Interface substitutions in a minibinder against an HxlR-type protein

The starting design is an 81-residue minibinder modelled against a bacterial HTH hxlR-type domain-containing protein. Its second and third helices present acidic side chains to an arginine-rich surface formed by the target's helices, strands and a short loop. All structures and effects on binding are computed rather than measured, and may be mistaken.

Target sequence: MARTSFADFACSVARTMEVVGEWWTPLILRDIFLGLNRFDAIAADLGIPRKVLAERLAKLVEHGVLTRVAYRETGRTRHEYRLTEKGADFLTTLVALMDWGDRWQPLAEGPPTRAEHRDCGGRVTARLVCTECGAMPAPQEVIATAGPGVAAHKGTAVLGRLARRG

Starting binder sequence: GNVEVKLEGDIATFIFDTPQFSVEMKFPKDEVLEEDDYVRGEIDDAVDKEFAKNPDLSKEEKEKYYEESDEGIERLIELLR

Predicted structure:
């Protein structure tokens, strides 16, 4: 299926989806965060077709999310994938996805996985934090205003309205 | 050796002929260059299936065949550069 490129969109969410917006991609990154970083192990864990996995991993390497490292196993050359700093930053987004799924798409038995702080063992969650006052605002307390990039790039009509106001 | 590789147009061919088995596989050249983990996995799968049909192969013979296969894959990638 041909896919629209979001590379030139002002919307940061759209540009993120250019990198990680395919069905399997967040799950591939989840496996790598959990230490399952070899091609055949990921393919077996997710049940993802090998061709699709190869395509997604190549794209993640191209965008600097992963590096690809060769190793030898039983006379064969194989590859593993390691997170870059850019890739590691995606953990916050994965935790936010997990939290939303646990709340709104729950299993009857409760959450299957818990993100924990290594030091104290407490549950880790993704929260909105105001950079000025430290508050954790509710969603209805958050507004969007235009930033410097909105006028220079493609966007939705709503982004154009923000630029005119701001 | 037992592995022949060739490029005919945009199609890369991997041929592995041994006294015990024969494997022939074709891939678009872009898959070899851009998605070689997939190509390696498909070839490895085919070889492993042939090993299952030949239970008399020793561990040492299988390791030698794996190395020949890997060297053949590297030669195939090199042809495409």
């Amino acid at each position: 299926m041909a896919r629209t490129s979001f590379a030139d969109f002002a919307c940061s969410v759209a540009r993120t989806m250019e990198v990680v917006g395919e069905w399997w991609t967040p799950l591939i990154l989840r496996d790598i965060f959990l230490g399952l970083n070899r091609f055949d192990a990921i393919a077996a864990d997710l049940g993802i077709p090998r061709k699709v996995l190869a395509e997604r991993l190549a794209k993640l390497v191209e965008h600097g999310v992963l590096t690809r490292v060769a190793y030898r196993e039983t006379g064969r050359t194989r590859h593993e994938y390691r997170l870059t700093e850019k890739g590691a930053d995606f953990l916050t987004t994965l935790v936010a996805l997990m939290d939303w799924g646990d709340r709104w798409q729950p299993l009857a038995e409760g959450p299957p996985t818990r993100a924990e702080h290594r030091d104290c063992g407490g549950r880790v969650t993704a929260r909105l934090v105001c950079t000025e006052c430290g508050a954790m605002p509710a969603p209805q307390e958050v507004i969007a205003t235009a930033g410097p990039g909105v006028a220079a790039h493609k966007g939705t009509a709503v982004l154009g309205r923000l630029a005119r106001r701001g | 050796g037992n592995v022949e590789v060739k490029l005919e147009g945009d199609i890369a061919t991997f041929i592995f002929d041994t006294p015990q088995f024969s494997v022939e596989m074709k891939f678009p050249k872009d898959e070899v260059l851009e998605e070689d983990d997939y190509v390696r996995g498909e070839i490895d799968d085919a070889v492993d299936k042939e090993f299952a049909k030949n239970p008399d192969l020793s561990k040492e013979e299988k390791e030698k065949y794996y190395e020949e296969s890997d060297e053949g894959i590297e030669r195939l990638i090199e042809l495409l550069r």

At one end of the interface, binder Glu31, Glu35 and Tyr38 meet the target helix bearing Arg50, Lys51 and Glu55, while binder Asp36 and Asp37 pair with target Arg68. At the other, binder Asp44, Asp48, Tyr66 and Asp70 engage the target segment from Arg72 to Arg78. Each round alters the best binder so far, called the baseline.

Round 1 changes Tyr66 to Asn in helix 3, where the tyrosine rests against target Thr74 and hydrogen-bonds to Arg76. The Asn66 form is predicted to perform better than the starting design and becomes the baseline. Asparagine keeps a hydrogen bond to target Arg76, touches Gly75 and bonds to the Thr74 backbone. The short amide probably fits this loop well enough to outweigh a lost backbone hydrogen bond between binder Gly41 and target Arg50.

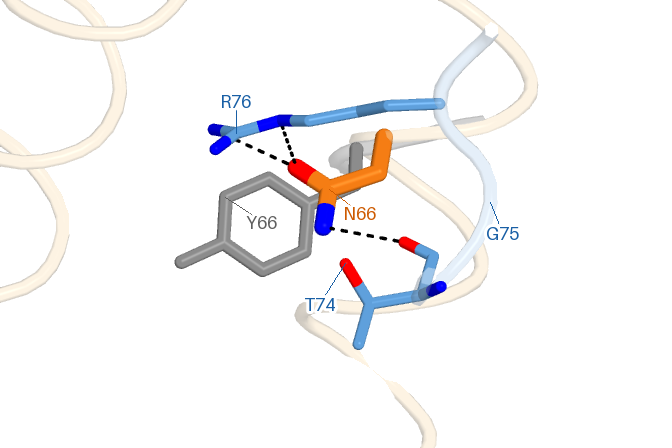
Tyr66 to Asn, with the old side chain in gray, the new in orange, and target Thr74, Gly75 and Arg76 in blue. Dashes in these pictures mark polar contacts in a single prediction; the description keeps to bonds found in a majority of the models.

Round 2 changes Asp37 to Tyr in helix 2. The aspartate touches target Phe39, forms a salt bridge with Arg68, and hydrogen-bonds to His79 and Tyr81. The variant is predicted to be strongly affinity-lowering and is dropped. It cannot be placed reliably on the target, plausibly because a bulky neutral ring cannot reproduce the carboxylate's polar network.

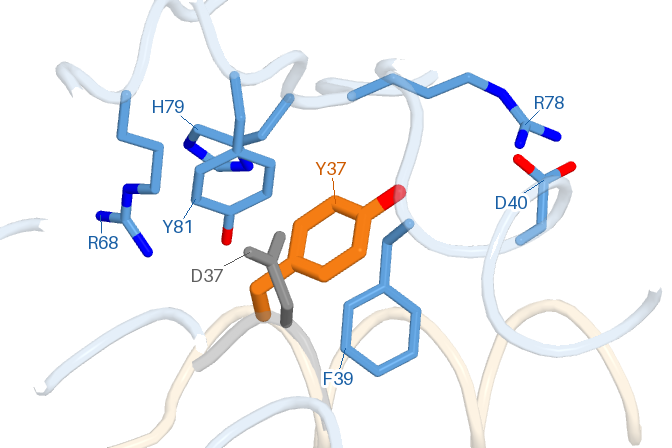
Asp37 to Tyr, with target Phe39, Arg68, His79 and Tyr81.

Round 3 changes Tyr38 to Leu, replacing a helix 2 ring that lies against target Arg50 and Lys51. The binder bearing Leu38 underperforms the baseline in the prediction and is set aside. Leucine reaches the same residues, but a flat ring may cover their long side chains better.

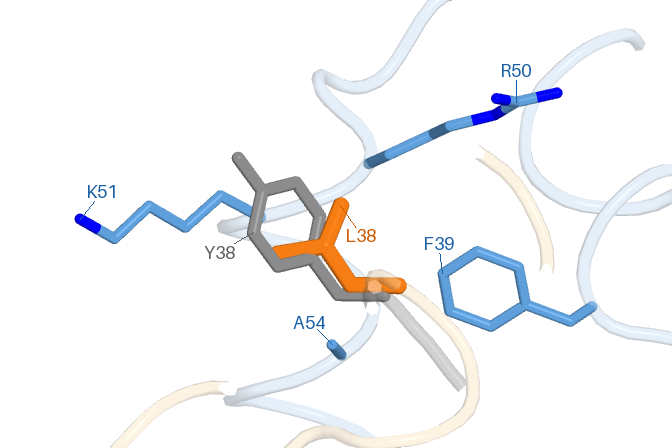
Tyr38 to Leu, with target Arg50 and Lys51.

Round 4 changes Tyr38 to Trp at the same contact with target Arg50 and Lys51. If this substitution were made, binding would be expected to stay about the same, so tyrosine remains. Tryptophan keeps both partners and adds target Ala54, while binder Glu35 leaves target Glu55 to pair with Arg68. Either aromatic ring seems sufficient, and the added contacts bring no evident gain.

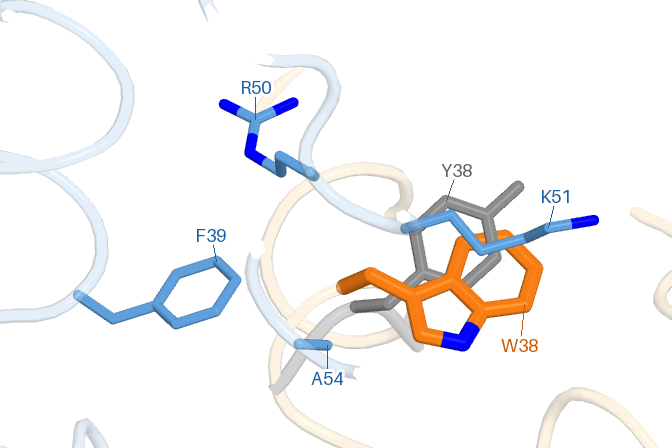
Tyr38 to Trp, with target Arg50, Lys51 and Ala54.

Round 5 changes Glu74 to Asn in helix 3, where the glutamate only grazes target Thr77. The substitution has no appreciable effect on predicted binding and is not kept. Asparagine makes no lasting target contact, and binder Arg40 loses touch with target His79, suggesting that neither interaction contributes much.

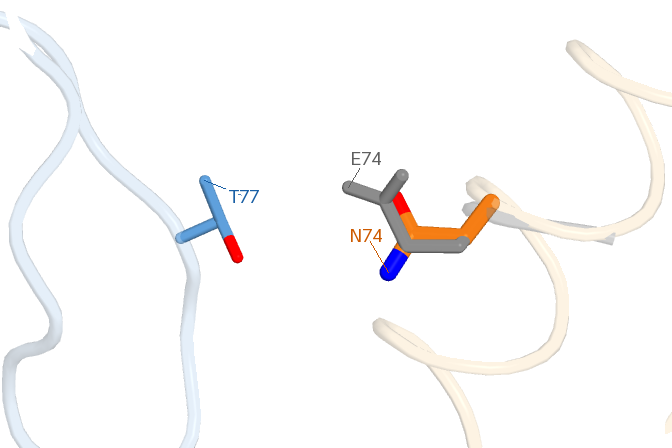
Glu74 to Asn, with target Thr77.

Round 6 changes Glu63 to Phe in helix 3, where the glutamate leans on target Thr74. The Phe63 form is predicted to perform better than the baseline and is carried forward. The ring covers target Thr74 and Gly75, while binder Glu67 largely withdraws from that glycine. Glycine leaves its backbone exposed, which probably suits a flat aromatic face.

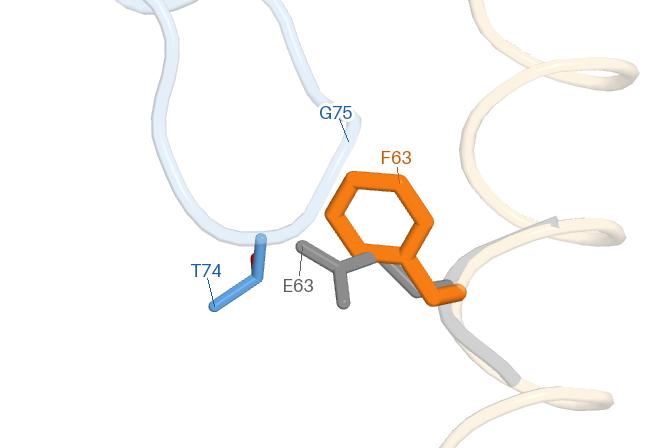
Glu63 to Phe, with target Thr74 and Gly75.

Round 7 combines Tyr38 to Thr and Phe51 to Glu in helix 2 with Glu67 to Gln and Glu74 to Tyr in helix 3. Tyr38 rests on target Arg50 and Lys51, whereas the others merely brush the target between Arg72 and Thr77. The variant is computed to be strongly affinity-lowering and is discarded. No dependable bound arrangement emerges. Losing the ring at position 38 is a plausible cause, but its share cannot be separated.

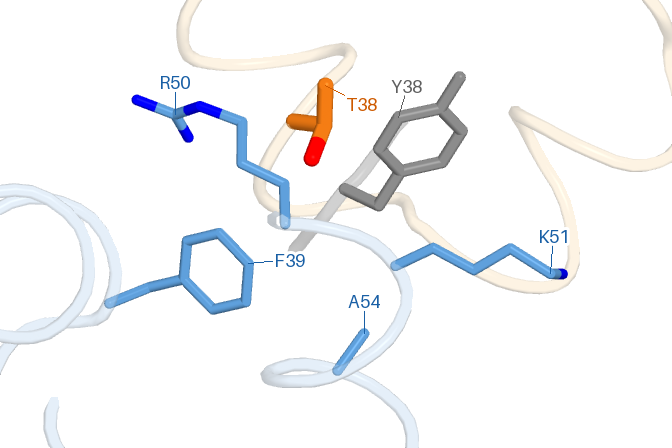
Tyr38 to Thr, with target Arg50 and Lys51.

Round 8 changes Glu31 to Asp, shortening a helix 1 side chain that forms a salt bridge with target Lys51. The binder bearing Asp31 is predicted to perform like the baseline, and glutamate stays. The bridge persists, so reach appears to matter little here.

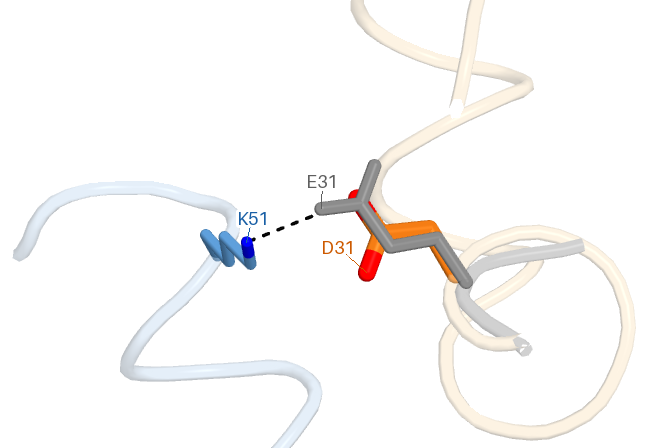
Glu31 to Asp, with target Lys51.

Round 9 changes Asn66 to Leu, replacing the amide that hydrogen-bonds to target Thr74 and Arg76. If this change were made, binding would be expected to suffer severely, so it is rejected. The modelled placement is uncertain. Leucine is similar in size but its side chain cannot hydrogen-bond, which points to polarity as the useful property.

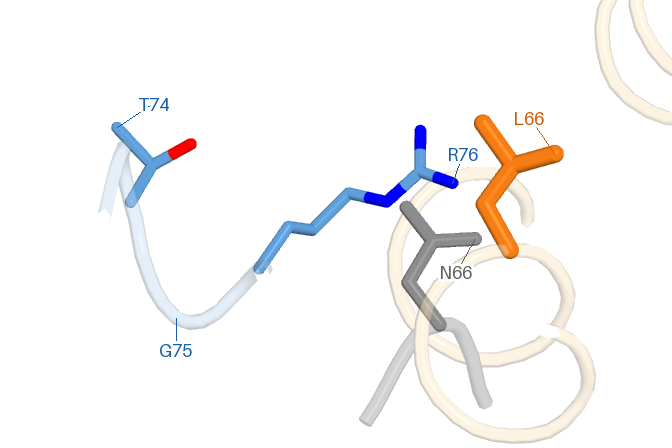
Asn66 to Leu, with target Thr74, Gly75 and Arg76.

Round 10 changes Glu35 to Lys in the loop before helix 2. The glutamate touches target Ala54 and the similarly charged Glu55. Introduced into this binder, lysine improves predicted binding and joins the baseline. It retains both contacts and also lies along target Lys51. Relief of repulsion from target Glu55 is the likely reason, as no new salt bridge appears.

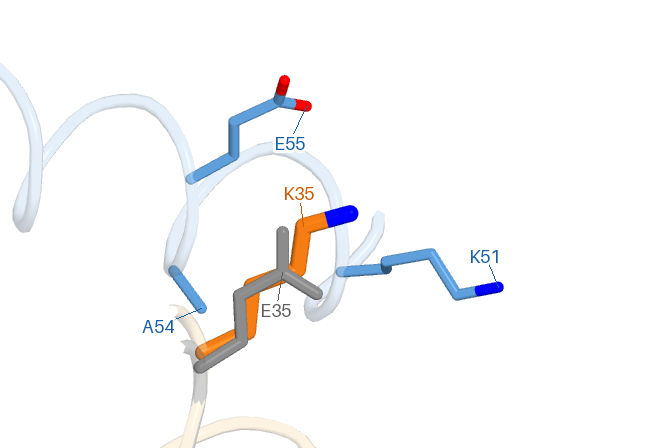
Glu35 to Lys, with target Lys51, Ala54 and Glu55.

Round 11 changes Asp45 to Trp in helix 2. In the current baseline, this aspartate forms a salt bridge with target Arg50. The Trp45 form is predicted to perform far worse and is dropped. Tryptophan finds no stable target partner, so a charge pair is apparently lost with nothing in return.

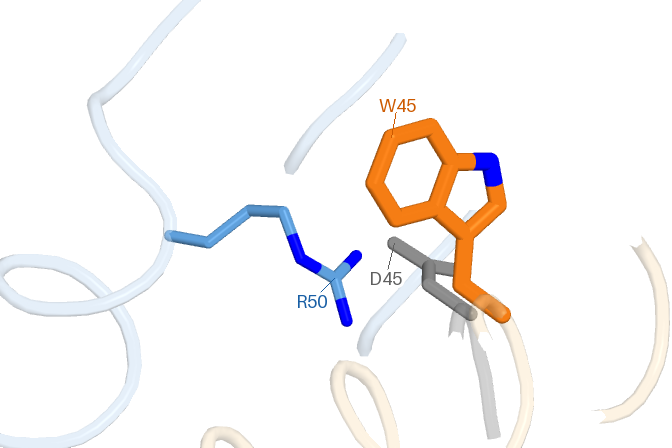
Asp45 to Trp, with target Arg50.

Round 12 combines Met25 to Arg in strand 3 with Asp36 to Glu, Tyr38 to Trp and Val47 to Thr in helix 2. Met25 has no persistent target contact, Asp36 pairs with target Arg68, Tyr38 lies on target Arg50 and Lys51, and Val47 skims target Arg76. The variant is predicted to be affinity-enhancing, and all four substitutions are kept. The new residues repeat the old contacts, while binder Lys35 leaves target Ala54 and nears the positive charge of target Lys51. These contacts do not explain the gain. Trp38 alone was neutral earlier, and no single substitution can be credited.

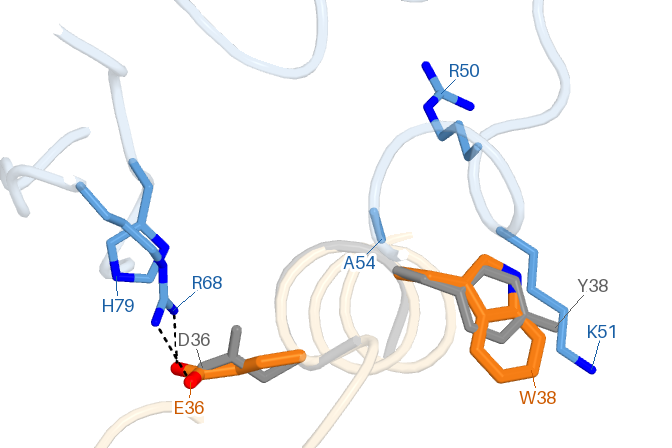
Tyr38 to Trp and Asp36 to Glu, with target Arg50, Lys51 and Arg68.

Round 13 changes Asp44 to Leu in helix 2. The aspartate sits against target Arg76, making a salt bridge and a backbone hydrogen bond. The binder bearing Leu44 falls far short of the baseline in the prediction and is discarded. Leucine still touches the arginine, but the polar interactions vanish, which probably explains the loss. Binder Asp37 and Arg40 also lose their packing against target His79 and Thr77, respectively.

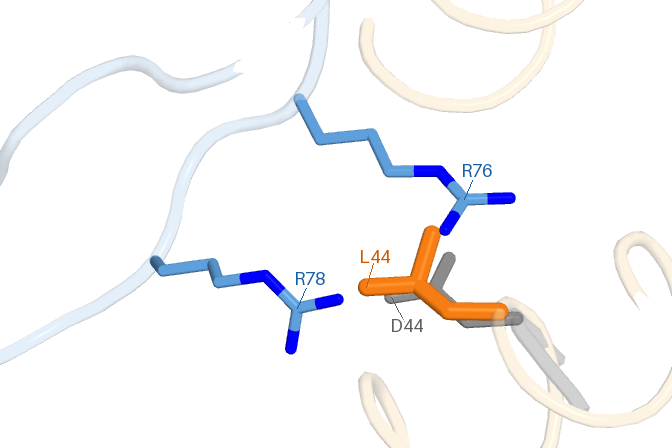
Asp44 to Leu, with target Arg76 and Arg78.

Round 14 combines Glu31 to Asp, Lys35 to Gly, Phe63 to Thr and Asp70 to Ile. Glu31 and Lys35 meet the target helix around Lys51, and Phe63 covers target Thr74 and Gly75. Asp70, in helix 3, pairs with target Arg72 and hydrogen-bonds to the backbone and side chain of Thr77. With these changes, binding would be expected to be badly compromised, and none is kept. The complex cannot be modelled with confidence. Removing the Asp70 network or the Phe63 ring could each contribute.

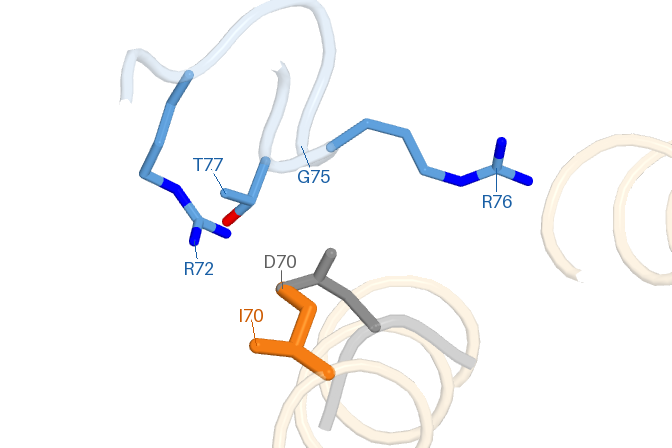
Asp70 to Ile, with target Arg72, Arg76 and Thr77.

Round 15 changes Asp44 to Gly, removing the side chain paired with target Arg76. The substitution greatly impairs predicted binding, and the baseline stands. Glycine scarcely reaches the arginine. It may also loosen the helix, but the missing carboxylate is a likely cause shared with leucine.

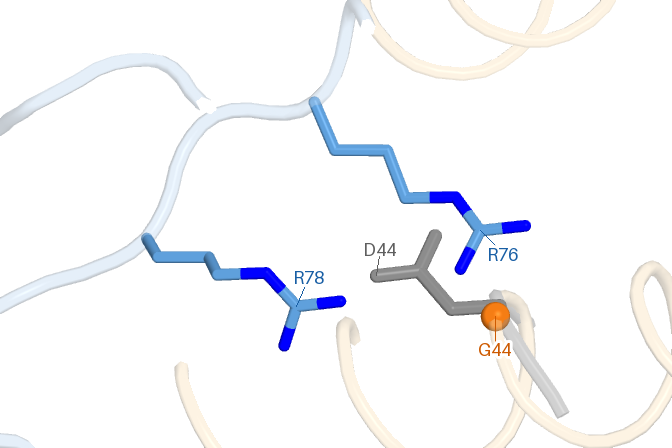
Asp44 to Gly, with target Arg76 and Arg78.

Round 16 changes Asp44 to Tyr, again at the salt bridge to target Arg76. The Tyr44 form is predicted to perform far worse than the baseline and is rejected. Its contacts cannot be assigned reliably. Small, aliphatic and aromatic replacements all fare poorly, suggesting a need for negative charge.

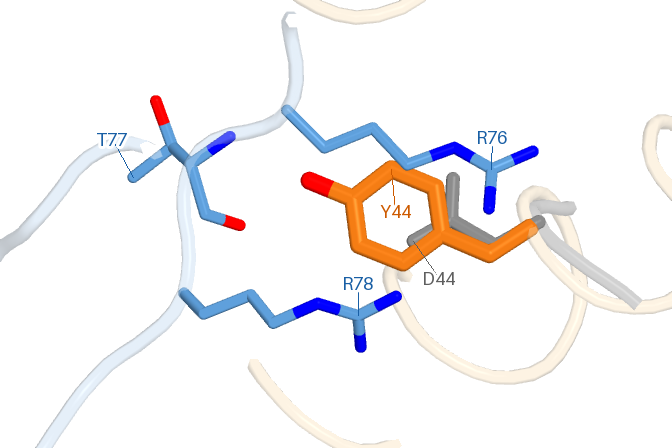
Asp44 to Tyr, overlaid on the earlier design's pose, with target Arg76, Thr77 and Arg78.

Round 17 combines Glu34 to Met, Glu36 to Asp, Asp37 to Gly and Asp70 to His. Glu34, in helix 1, lightly touches target Ala54, Glu55 and Ala58, and Glu36 pairs with target Arg68. Asp37 bonds to target His79 and Tyr81, and Asp70 to target Arg72 and Thr77. The variant is predicted to be strongly affinity-lowering and is dropped. No trustworthy binding geometry results. Disrupting the Asp37 and Asp70 networks is a likely cause, although neither is tested alone here.

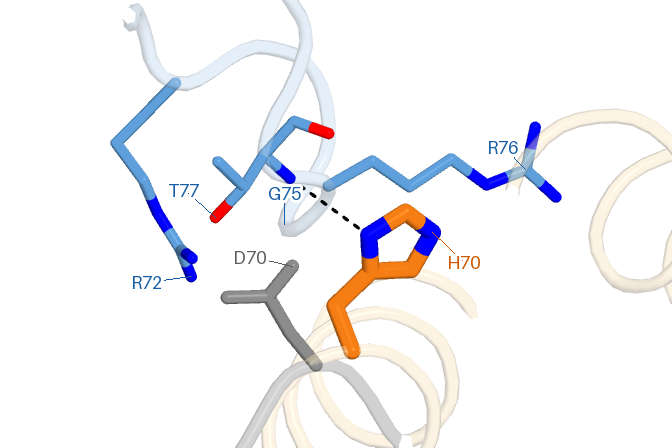
Asp70 to His, with target Arg72, Arg76 and Thr77.

Round 18 changes Asn66 to Met, where the amide touches target Gly75 and bonds to Thr74 and Arg76. The binder bearing Met66 is predicted to underperform the baseline, so asparagine stays. Methionine only rests against target Arg76, and binder Asp44 loses its backbone hydrogen bond to that residue. As with leucine, missing hydrogen bonds probably account for the decline.

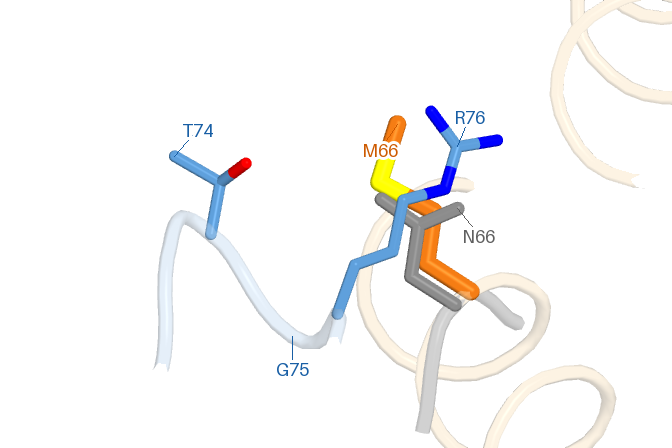
Asn66 to Met, with target Thr74, Gly75 and Arg76.

The best design is the baseline from round 12, which differs from the start by Arg25, Lys35, Glu36, Trp38, Thr47, Phe63 and Asn66. Its interface is modelled with confidence, and it is predicted to bind far better than the starting design.

Final binder sequence: GNVEVKLEGDIATFIFDTPQFSVERKFPKDEVLEKEDWVRGEIDDATDKEFAKNPDLSKEEKFKYNEESDEGIERLIELLR

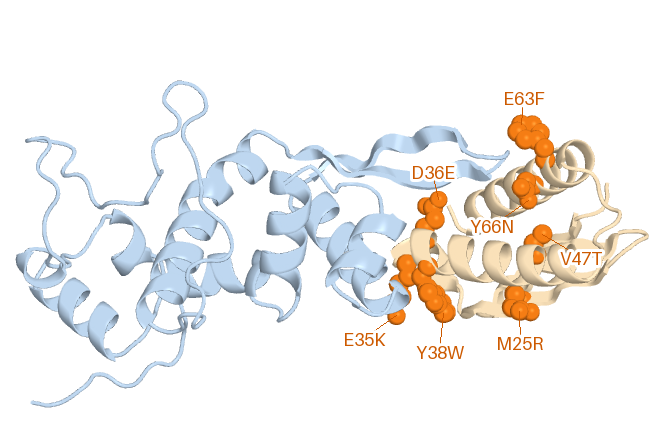
The final complex, with the target in pale blue, the binder in pale orange and side chains that differ from the start as orange spheres.

The predictions favor a binder that meets this basic surface with well-placed carboxylates. Single substitutions support Asp44 against target Arg76, Asp37 against target His79 and Tyr81, and Asp45, which pairs with target Arg50 in an intermediate design. Binder Asp70 is closely tied to target Arg72 and Thr77, though it is changed only in combinations. Acids at binder positions 31, 36 and 48 add salt bridges to target Lys51, Arg68 and Arg76, respectively.

Along the target loop at Thr74 and Gly75, the predictions favor phenylalanine at binder position 63 and a small hydrogen-bonding amide at 66. They also favor tyrosine or tryptophan at 38, and lysine over glutamate at 35, beside target Glu55. They disfavor neutral replacements for the central aspartates, aliphatic side chains at 66 and loss of the aromatic ring at 38.